# Fitting a minibinder to B1L550, side chain by side chain

The site on the protein with UniProt accession B1L550 poses a mixed chemical problem. Hydrophobic side chains lie among acidic and basic ones, next to backbone groups available for hydrogen bonding. A binder has to cover the greasy parts without leaving the polar groups stripped of water and partners.

Target sequence: MRLPEELLERARDIHSEAPSHRIKLDRVGSFGLKVPVEFKGFLLLAEADVWVSLPEGRRGVDLSRQVEAIYELSNPPKDPFSLCREAAISLLEKLNYADSSGVSIRFDAPLQDGESLKYYGVEISSIASDEIINKIRVEILGMTACPCTAELIRAYKSSEIAATHTQRSLGILEVSTKAEHPDPDKLASIIERAMSSPLRTYTKRPDEGGLVIRSLSNARLAEDVVREMIHLFLEEFGHLPEDTHILAAVRSMESVHMHDIYAERSFSLDEIRKEISSH

Starting binder, 94 residues: GEIRVTVEIEKDGKRIRFEYTFTSPEELEKALKEIERIIRRLGADRVRITVEASSEEEAERLADELRELAERLGYDEIEVTREGNRFTVEAERE

Predicted structure:
Amino acid sequence: MRLPEELLERARDIHSEAPSHRIKLDRVGSFGLKVPVEFKGFLLLAEADVWVSLPEGRRGVDLSRQVEAIYELSNPPKDPFSLCREAAISLLEKLNYADSSGVSIRFDAPLQDGESLKYYGVEISSIASDEIINKIRVEILGMTACPCTAELIRAYKSSEIAATHTQRSLGILEVSTKAEHPDPDKLASIIERAMSSPLRTYTKRPDEGGLVIRSLSNARLAEDVVREMIHLFLEEFGHLPEDTHILAAVRSMESVHMHDIYAERSFSLDEIRKEISSH
Amino acid sequence: GEIRVTVEIEKDGKRIRFEYTFTSPEELEKALKEIERIIRRLGADRVRITVEASSEEEAERLADELRELAERLGYDEIEVTREGNRFTVEAERE
């Protein structure tokens, strides 16, 4: 059933009224929207959040216009980064009472893995005001091998055994910048290269043996995985604006413990360069 | 080398600034298409695009390209200024 449109002329415009309590709101939005995106030739289902700021003198946000803004831009499906930035700008224009707008888009990105695919997590956002700040978070699993146990076993008398515990570790890179979003595949590659070995969708015995040998040969502390991620990030993305902010982290699901190990560093490009150059 | 693009658009007194930094021609082509889509959808009153190219030859080529883009978008007052590797395209409509 559709109500007559002429009722709009007779009804109060509740959203444009002043509220009883003149308190501005930072984020008023529609969260959990399903949107199609096209990423490197793949059609993916993504989840999006959209929001705007609300000034103290305005009672409500035109929420249907928020949803309309992103859906108009998502048909036909397109690159999620362009969608994210364009939607953030469109929201600010369409809801002209807002001082800022924001869009986040989450999806699982496919990555070639031999003759198969594997997936890693991506969340991007764009926050628009008098400028745009773009953020991307990439999460991908890798394999880590403990160097402490490896050294202890090597030192063990009569030992011909090359051994240590290995486990899955979740690598995280998060970048906030005024430039466009970094390529998520490059971020995922940085994380995997910092690990002892990448994970595979499947392996046959000879390949599995090689994977284990590689991880033992690249045994690394979680701390050193984070340091390697930072080193590789600077090689690839050192050209970004100096106030770009990065978080690099590893959560290792240690196979010999009931708990996880975590290491993290956050920094700006300006900060880390000064730190490195002082040594 | 590195190319930096800064875009300022103005619609009904509200100003938005955004930027791109890239090292490949493919990234640049993608960025220019995105910039065109944004400007067209907003119907911006004024646009200012500043480019820091990697060479004077590239700056000259990009300046011609962005002038043509502004013309396609329907701007009738287009000014291009260039200083070495850097140029600015300002477009305004009545």
């Amino acid at each position: 059933m559709r109500l007559p449109e002429e009722l709009l002329e007779r009804a109060r415009d509740i959203h444009s009224e002043a509220p009883s309590h003149r308190i501005k709101l930072d984020r008023v939005g529609s969260f959990g929207l399903k949107v199609p995106v096209e990423f490197k030739g793949f059609l993916l289902l993504a989840e999006a959040d959209v929001w705007v700021s609300l000034p103290e003198g305005r009672r409500g946000v035109d929420l249907s216009r928020q949803v309309e803004a992103i859906y108009e831009l998502s048909n036909p499906p397109k690159d999620p980064f362009s969608l994210c930035r364009e939607a953030a700008i469109s929201l600010l224009e369409k809801l002209n009472y807002a001082d800022s707008s924001g869009v986040s888009i989450r999806f699982d990105a496919p990555l070639q893995d031999g003759e198969s695919l594997k997936y890693y997590g991506v969340e991007i956002s764009s926050i628009a005001s008098d400028e745009i700040i773009n953020k991307i978070r990439v999460e991908i699993l890798g394999m880590t091998a403990c160097p402490c146990t490896a050294e202890l076993i090597r030192a063990y008398k009569s030992s011909e055994i090359a051994a240590t515990h290995t486990q899955r570790s979740l690598g995280i890179l998060e970048v906030s910048t005024k430039a466009e979003h970094p390529d998520p595949d490059k971020l995922a590659s940085i994380i995997e290269r910092a690990m002892s070995s990448p994970l595979r969708t499947y392996t046959k015995r000879p390949d599995e043996g090689g994977l284990v040998i590689r991880s033992l040969s690249n045994a690394r502390l979680a701390e050193d995985v984070v340091r390697e991620m930072i080193h590789l990030f600077l090689e690839e993305f050192g050209h970004l604006p100096e106030d770009t902010h990065i978080l690099a982290a590893v959560r290792s699901m240690e196979s010999v413990h009931m708990h996880d190990i975590y290491a993290e560093r956050s920094f700006s490009l300006d900060e880390i360069r000064k730190e490195i150059s002082s040594h | 080398g590195e190319i930096r693009v800064t875009v300022e658009i103005e619609k009904d007194g509200k100003r938005i600034r955004f930027e791109y930094t890239f090292t490949s021609p493919e990234e640049l082509e993608k960025a220019l298409k995105e910039i065109e889509r944004i400007i067209r959808r907003l119907g911006a009153d004024r646009v200012r695009i500043t480019v820091e190219a990697s060479s004077e030859e590239e700056a000259e080529r990009l300046a011609d390209e962005l002038r043509e883009l502004a013309e396609r978008l329907g701007y009738d007052e287009i000014e291009v200024t260039r200083e070495g590797n850097r140029f600015t395209v300002e477009a305004e409509r009545e």

All structures and binding outcomes here come from computation, not experiment.

The binder starts out using strand 2 and helix 1. On the strand, R17 pairs its backbone with target D130 and I132, flanked by the hydrophobic I16 and F18. On the helix, K30, E34 and R37 form salt bridges with target D79, R85 and E86, respectively, while I38 and L42 rest against target I89.

Each step modifies the best design so far, called the parent. Substitutions are always in the binder, and target residues are labelled as such.

## Step 1: R17F

R17F, placed in the starting design, shifts predicted binding very unfavorably. In the parent, this strand 2 arginine hydrogen bonds to target D130 and I132 through its backbone. Phenylalanine could in principle do the same, but the variant cannot be placed reliably on the target, so its contacts offer no explanation. Losing a positive charge beside an acidic loop is one possible cause. R17 stays.

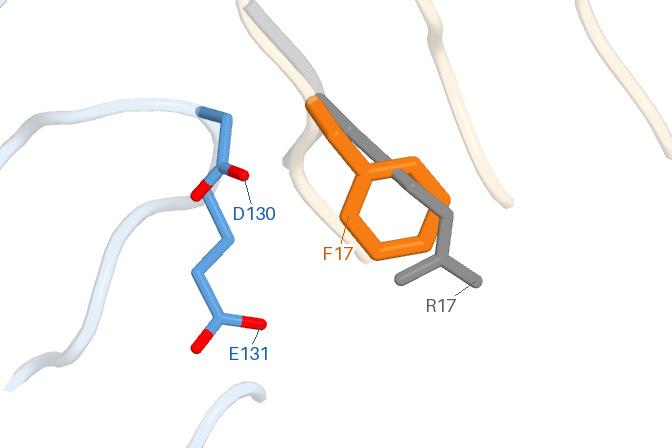
R17F near target D130 and E131, with the old side chain in gray, the new one in orange and target residues in blue. Throughout, dashed lines are the polar contacts of just the one model drawn; only those that persist from model to model count as bonds in the text.

## Step 2: L42A

The L42A variant is predicted to be about as good a binder as the parent. The helix 1 leucine lies against target I89 and E93, whereas alanine only grazes the glutamate. Elsewhere, binder R17 gains a salt bridge to target E131 and binder R41 a hydrogen bond to target S90, which may offset the lost packing. The parent is kept.

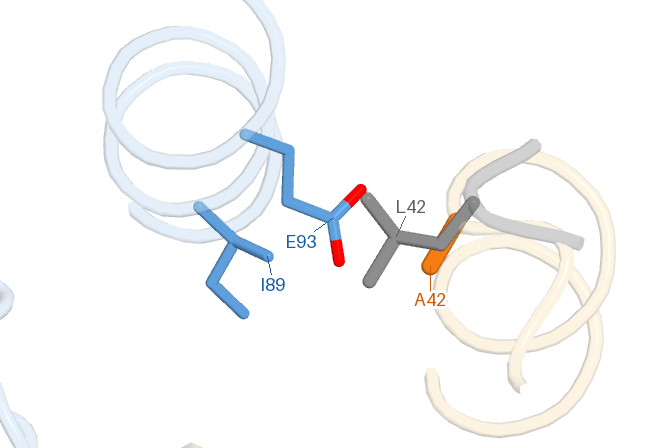
L42A beside target I89 and E93.

## Step 3: L42Y

L42Y, compared with the parent, is predicted to enhance affinity greatly. Tyrosine meets target I89 and E93 just as leucine does, and binder K11 gains a salt bridge to that glutamate. A broad ring plausibly covers the isoleucine and the glutamate's methylene groups more fully, offering something neither leucine nor alanine can. L42Y is carried forward.

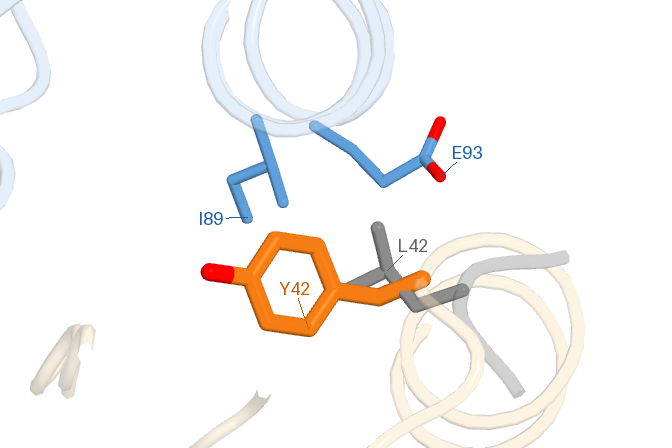
L42Y beside target I89 and E93.

## Step 4: Y20H/T21L/Y42F

Putting Y20H/T21L/Y42F into the parent shifts computed binding unfavorably. On strand 2, Y20 rests against target E180, while the smaller histidine only brushes target R85 and E180. Leucine at 21 trades contact with target H239 for target A179 and L240, plus a backbone hydrogen bond to target E180. F42 keeps the tyrosine's partners.

Binder R41 also loses a salt bridge to target E72. Weaker packing at position 20 is a reasonable suspect, although that substitution is not isolated. The set is dropped.

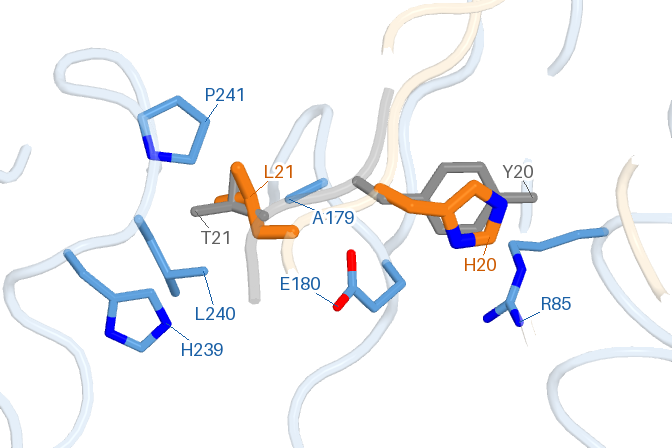
T21L and Y20H among target R85, A179, E180, H239, L240 and P241.

## Step 5: E19L/T21R/Y42F

The E19L/T21R/Y42F variant is modelled as a better binder than the parent. On strand 2, L19 keeps the glutamate's contact with target K178 and adds target A179. Where threonine simply touches target H239, R21 hydrogen bonds to that residue's backbone, reaches target P241 and makes a backbone hydrogen bond to target E180. F42 still meets target I89 and E93, while binder K30 loses its salt bridge to target D79.

Since Y42F also appears in step 4, the strand substitutions probably account for the difference, perhaps by fitting the target's loops more closely. All three are carried forward.

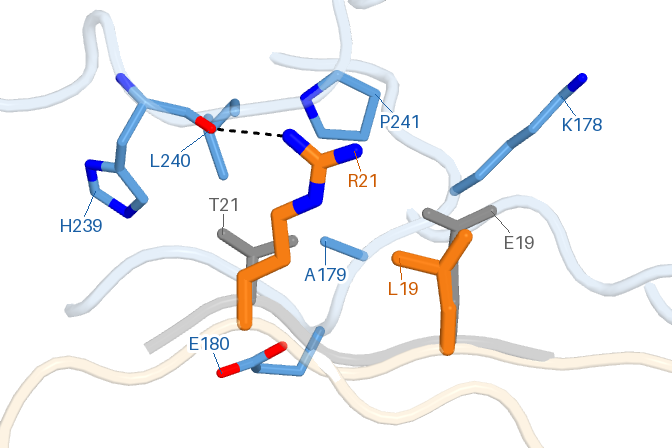
T21R and E19L with target K178, A179, E180, H239, L240 and P241.

## Step 6: K14R/V47I

Relative to the parent, K14R/V47I is predicted to enhance affinity. K14, on strand 2, hydrogen bonds to the backbone of target L92, N96 and A98. Arginine keeps the bonds to target N96 and A98 and lies against target L92 instead. Its flat guanidinium group suits a cluster of backbone carbonyls, which may explain the gain. Position 47, on strand 3, has no lasting target contact before or after, but could act through the fold. Both substitutions are kept.

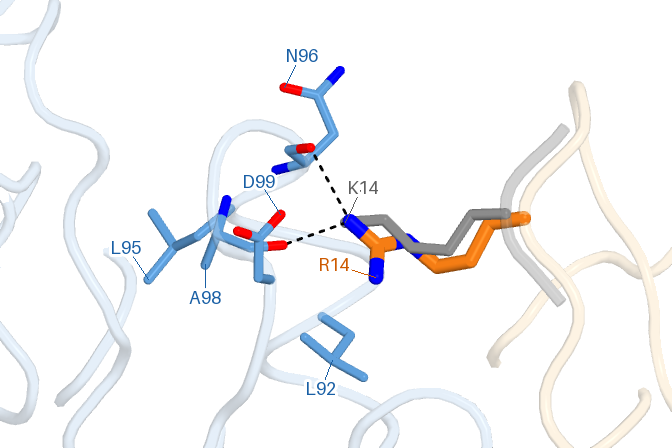
K14R near target L92, L95, N96, A98 and D99.

## Step 7: R14Y/R17Y/R21D/F42T

R14Y/R17Y/R21D/F42T shifts predicted binding sharply for the worse. It removes three strand 2 arginines from beside target loops that carry acidic residues, adds a negative charge near target E180, and takes the ring off target I89 and E93. No dependable bound arrangement emerges, so the blame cannot be divided, though poorer charge complementarity may contribute. The parent stands.

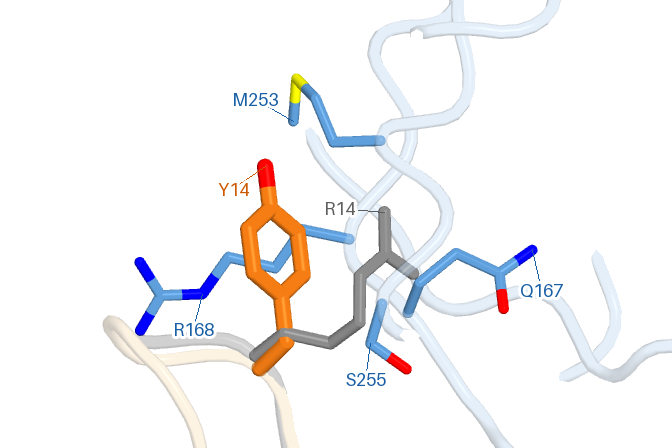
R14Y, with the old binder laid onto the new pose and target Q167, R168, M253 and S255 drawn.

## Step 8: R21L/E27K/A31I/R41L/L66F

The R21L/E27K/A31I/R41L/L66F variant is expected to be a slightly better binder than the parent. L21 retains the arginine's contacts with target A179, E180 and P241 and adds target L240. On helix 1, L41 gives up a salt bridge to target E72, stays against target L73 and picks up target E86. Positions 27 and 31 on helix 1 and 66 on helix 2 make no persistent target contact.

Nearby packing rearranges, with binder I16 gaining target I89 as binder F18 loses it. Added nonpolar contact may supply the small benefit, but no single substitution can claim it. All five go forward.

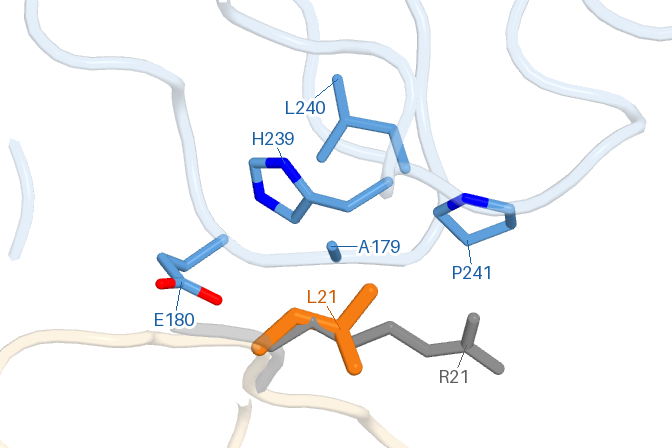
R21L with target A179, E180, H239, L240 and P241.

## Step 9: L21V/F22V

L21V/F22V is predicted to roughly preserve the parent's affinity. V21 keeps the backbone hydrogen bond to target E180 but exchanges target A179, L240 and P241 for target H239. Its neighbor V22 loses the phenylalanine's faint contact with target E180. Binder R4 and T23 now engage target H239, while binder L19 loses its backbone pairing with target E180. Gains and losses seem to cancel, and the parent is retained.

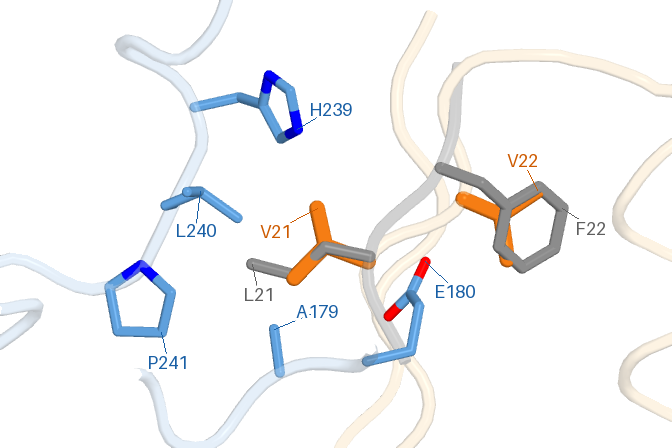
L21V and F22V near target A179, E180, H239, L240 and P241.

## Step 10: I16M/L21V

Introducing I16M/L21V shifts modelled binding very unfavorably. On strand 2, I16 sits against target I89, E131 and I132, and methionine loses the glutamate contact. V21 touches target H239, this time without the backbone hydrogen bond to target E180.

Because L21V is tolerated in step 9, suspicion falls on I16M or the combination. A flexible methionine may brace the strand less well than a β-branched isoleucine, although the contact changes look modest for so large a drop. Neither substitution is kept.

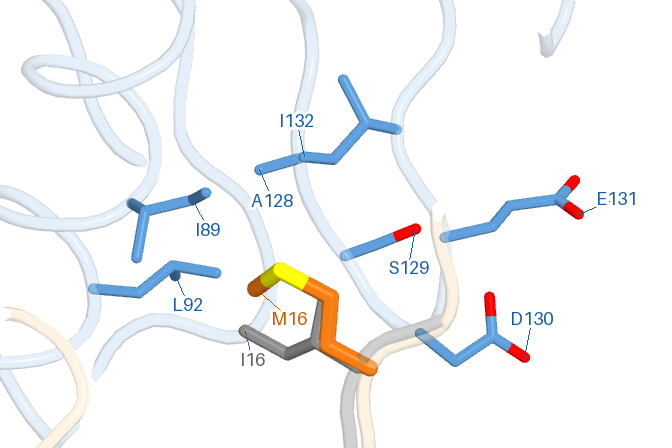
I16M among target I89, L92, D130, E131 and I132.

## Step 11: L21I

The L21I variant is computed to bind about as well as the parent. Isoleucine keeps target A179, P241 and the backbone hydrogen bond to target E180, while swapping target L240 for H239. This patch appears to accept either branching pattern. The parent is unchanged.

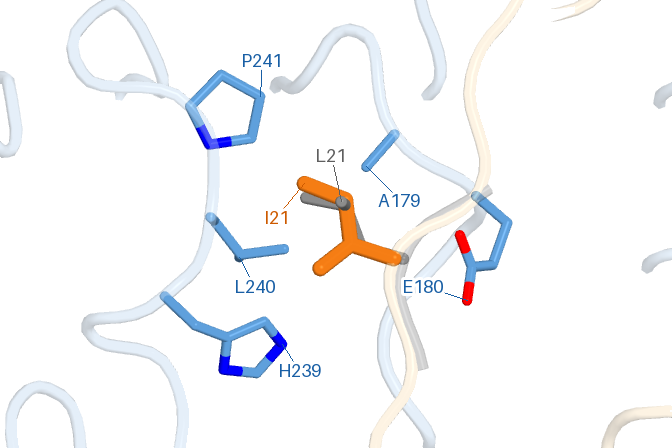
L21I beside target A179, E180, H239, L240 and P241.

## Step 12: L19M

L19M, compared with the parent, is predicted to preserve affinity. Methionine stays on target K178 and reaches target P241, but gives up target A179 and the backbone pairing with target E180. Its longer reach may compensate for those losses. L19 stays.

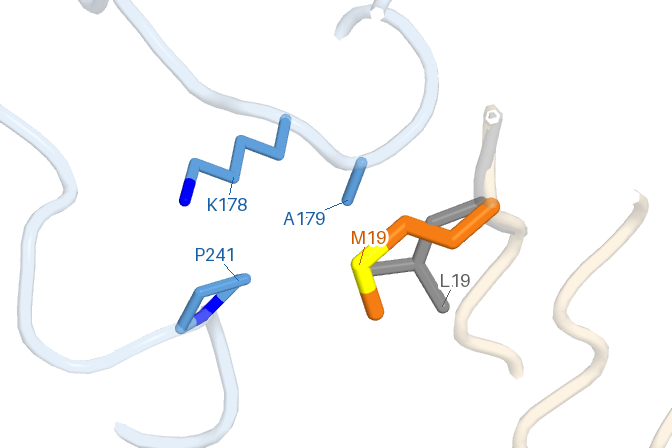
L19M with target K178, A179 and P241.

## Step 13: F42W

F42W, placed in the parent, leaves predicted binding about where it is. F42 here contacts only target I89, whereas the larger indole spans target I89, L92 and E93. Binder R14 also gains a hydrogen bond to the backbone of target D99. The contacts do not explain why this brings no clear benefit. The substitution is not adopted at this step.

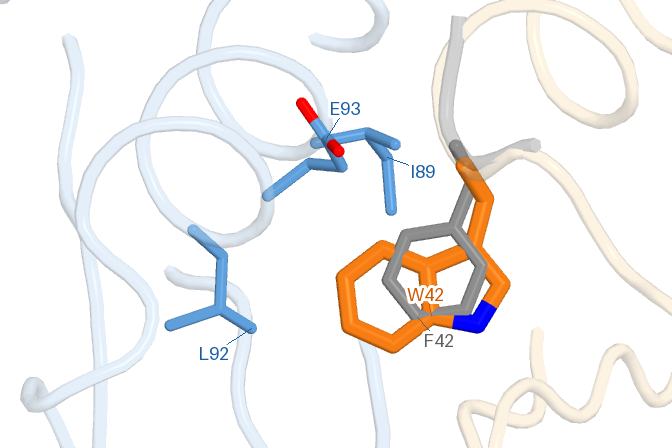
F42W against target I89, L92 and E93.

## Step 14: L21V/F22I/E65K

The L21V/F22I/E65K variant is predicted to be a slightly better binder than the parent. As in step 9, V21 moves onto target H239 and keeps its backbone hydrogen bond to target E180, while binder R4 and T23 also engage that histidine. Neither I22 nor K65, on helix 2, contacts the target consistently.

Unlike in step 9, binder L19 keeps its backbone pairing and binder K30 its salt bridge. Isoleucine may support the strand better than valine, or the added positive charge may help at a distance. All three substitutions are carried forward.

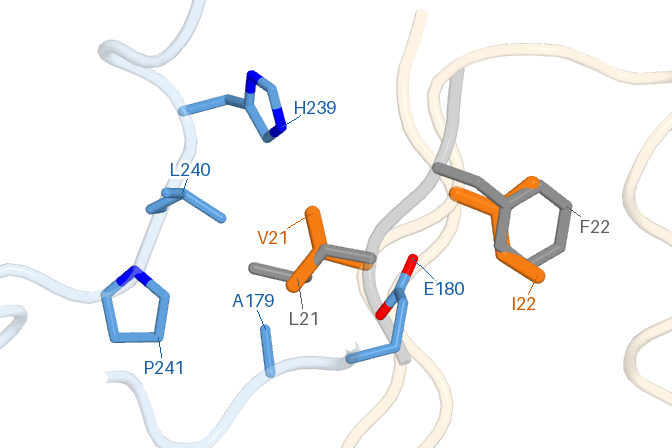
L21V and F22I near target A179, E180, H239, L240 and P241.

## Step 15: I31Y/F42W

I31Y/F42W is predicted to enhance affinity slightly over the parent. On helix 1, I31 hardly reaches target E180, while tyrosine settles against it. W42 again extends from target I89 to L92 and E93. Since F42W alone is neutral in step 13, the tyrosine or the pairing may be responsible, though the parents differ. Both are kept.

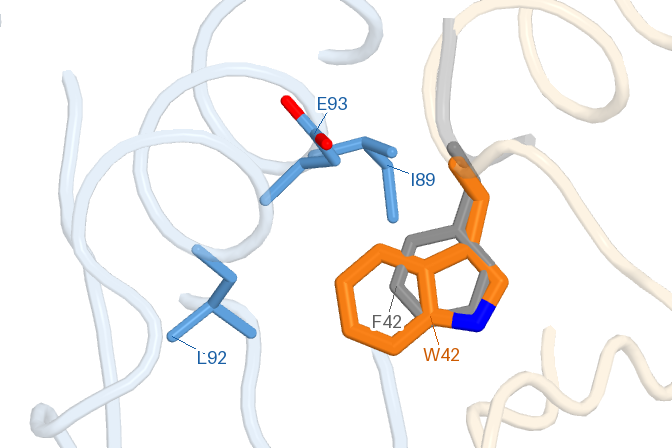
F42W alongside target I89, L92 and E93.

## The resulting design

The step 15 variant is the best overall, with a confidently modelled interface and far better predicted binding than the start. It carries K14R/E19L/T21V/F22I/E27K/A31Y/R41L/L42W/V47I/E65K/L66F.

Final sequence: GEIRVTVEIEKDGRRIRFLYVITSPEKLEKYLKEIERIIRLWGADRIRITVEASSEEEAERLADKFRELAERLGYDEIEVTREGNRFTVEAERE

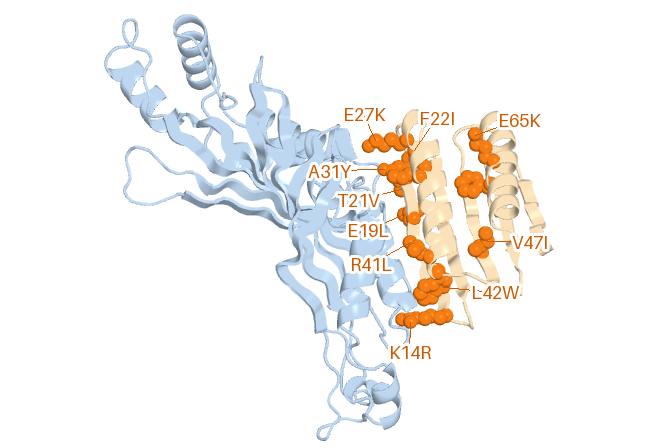
The final complex, with the target in pale blue, the binder in pale orange and side chains that differ from the start as orange spheres.

## What this target wants

Along binder strand 2, the predictions favor arginine at 14 for the backbone of target N96, A98 and D99, then I16, R17 and F18 for packing and backbone pairing around target I132. Further along, they favor leucine or methionine at 19 and tyrosine at 20. Position 21 accepts arginine or a branched aliphatic residue, with its backbone hydrogen bonded to target E180.

On helix 1, they favor an aromatic ring at 42 over target I89 and E93, the clearest gain from a single substitution. L41 and Y31 belong to smaller, shared gains. Binder K30, E34, R37 and I38 supply salt bridges and packing, though no alternatives are tested there.

The changes to avoid, according to the predictions, are phenylalanine at 17 and stripping the strand's arginines together with the ring at 42. Methionine at 16 and histidine at 20 also look risky, although each appears only alongside other substitutions.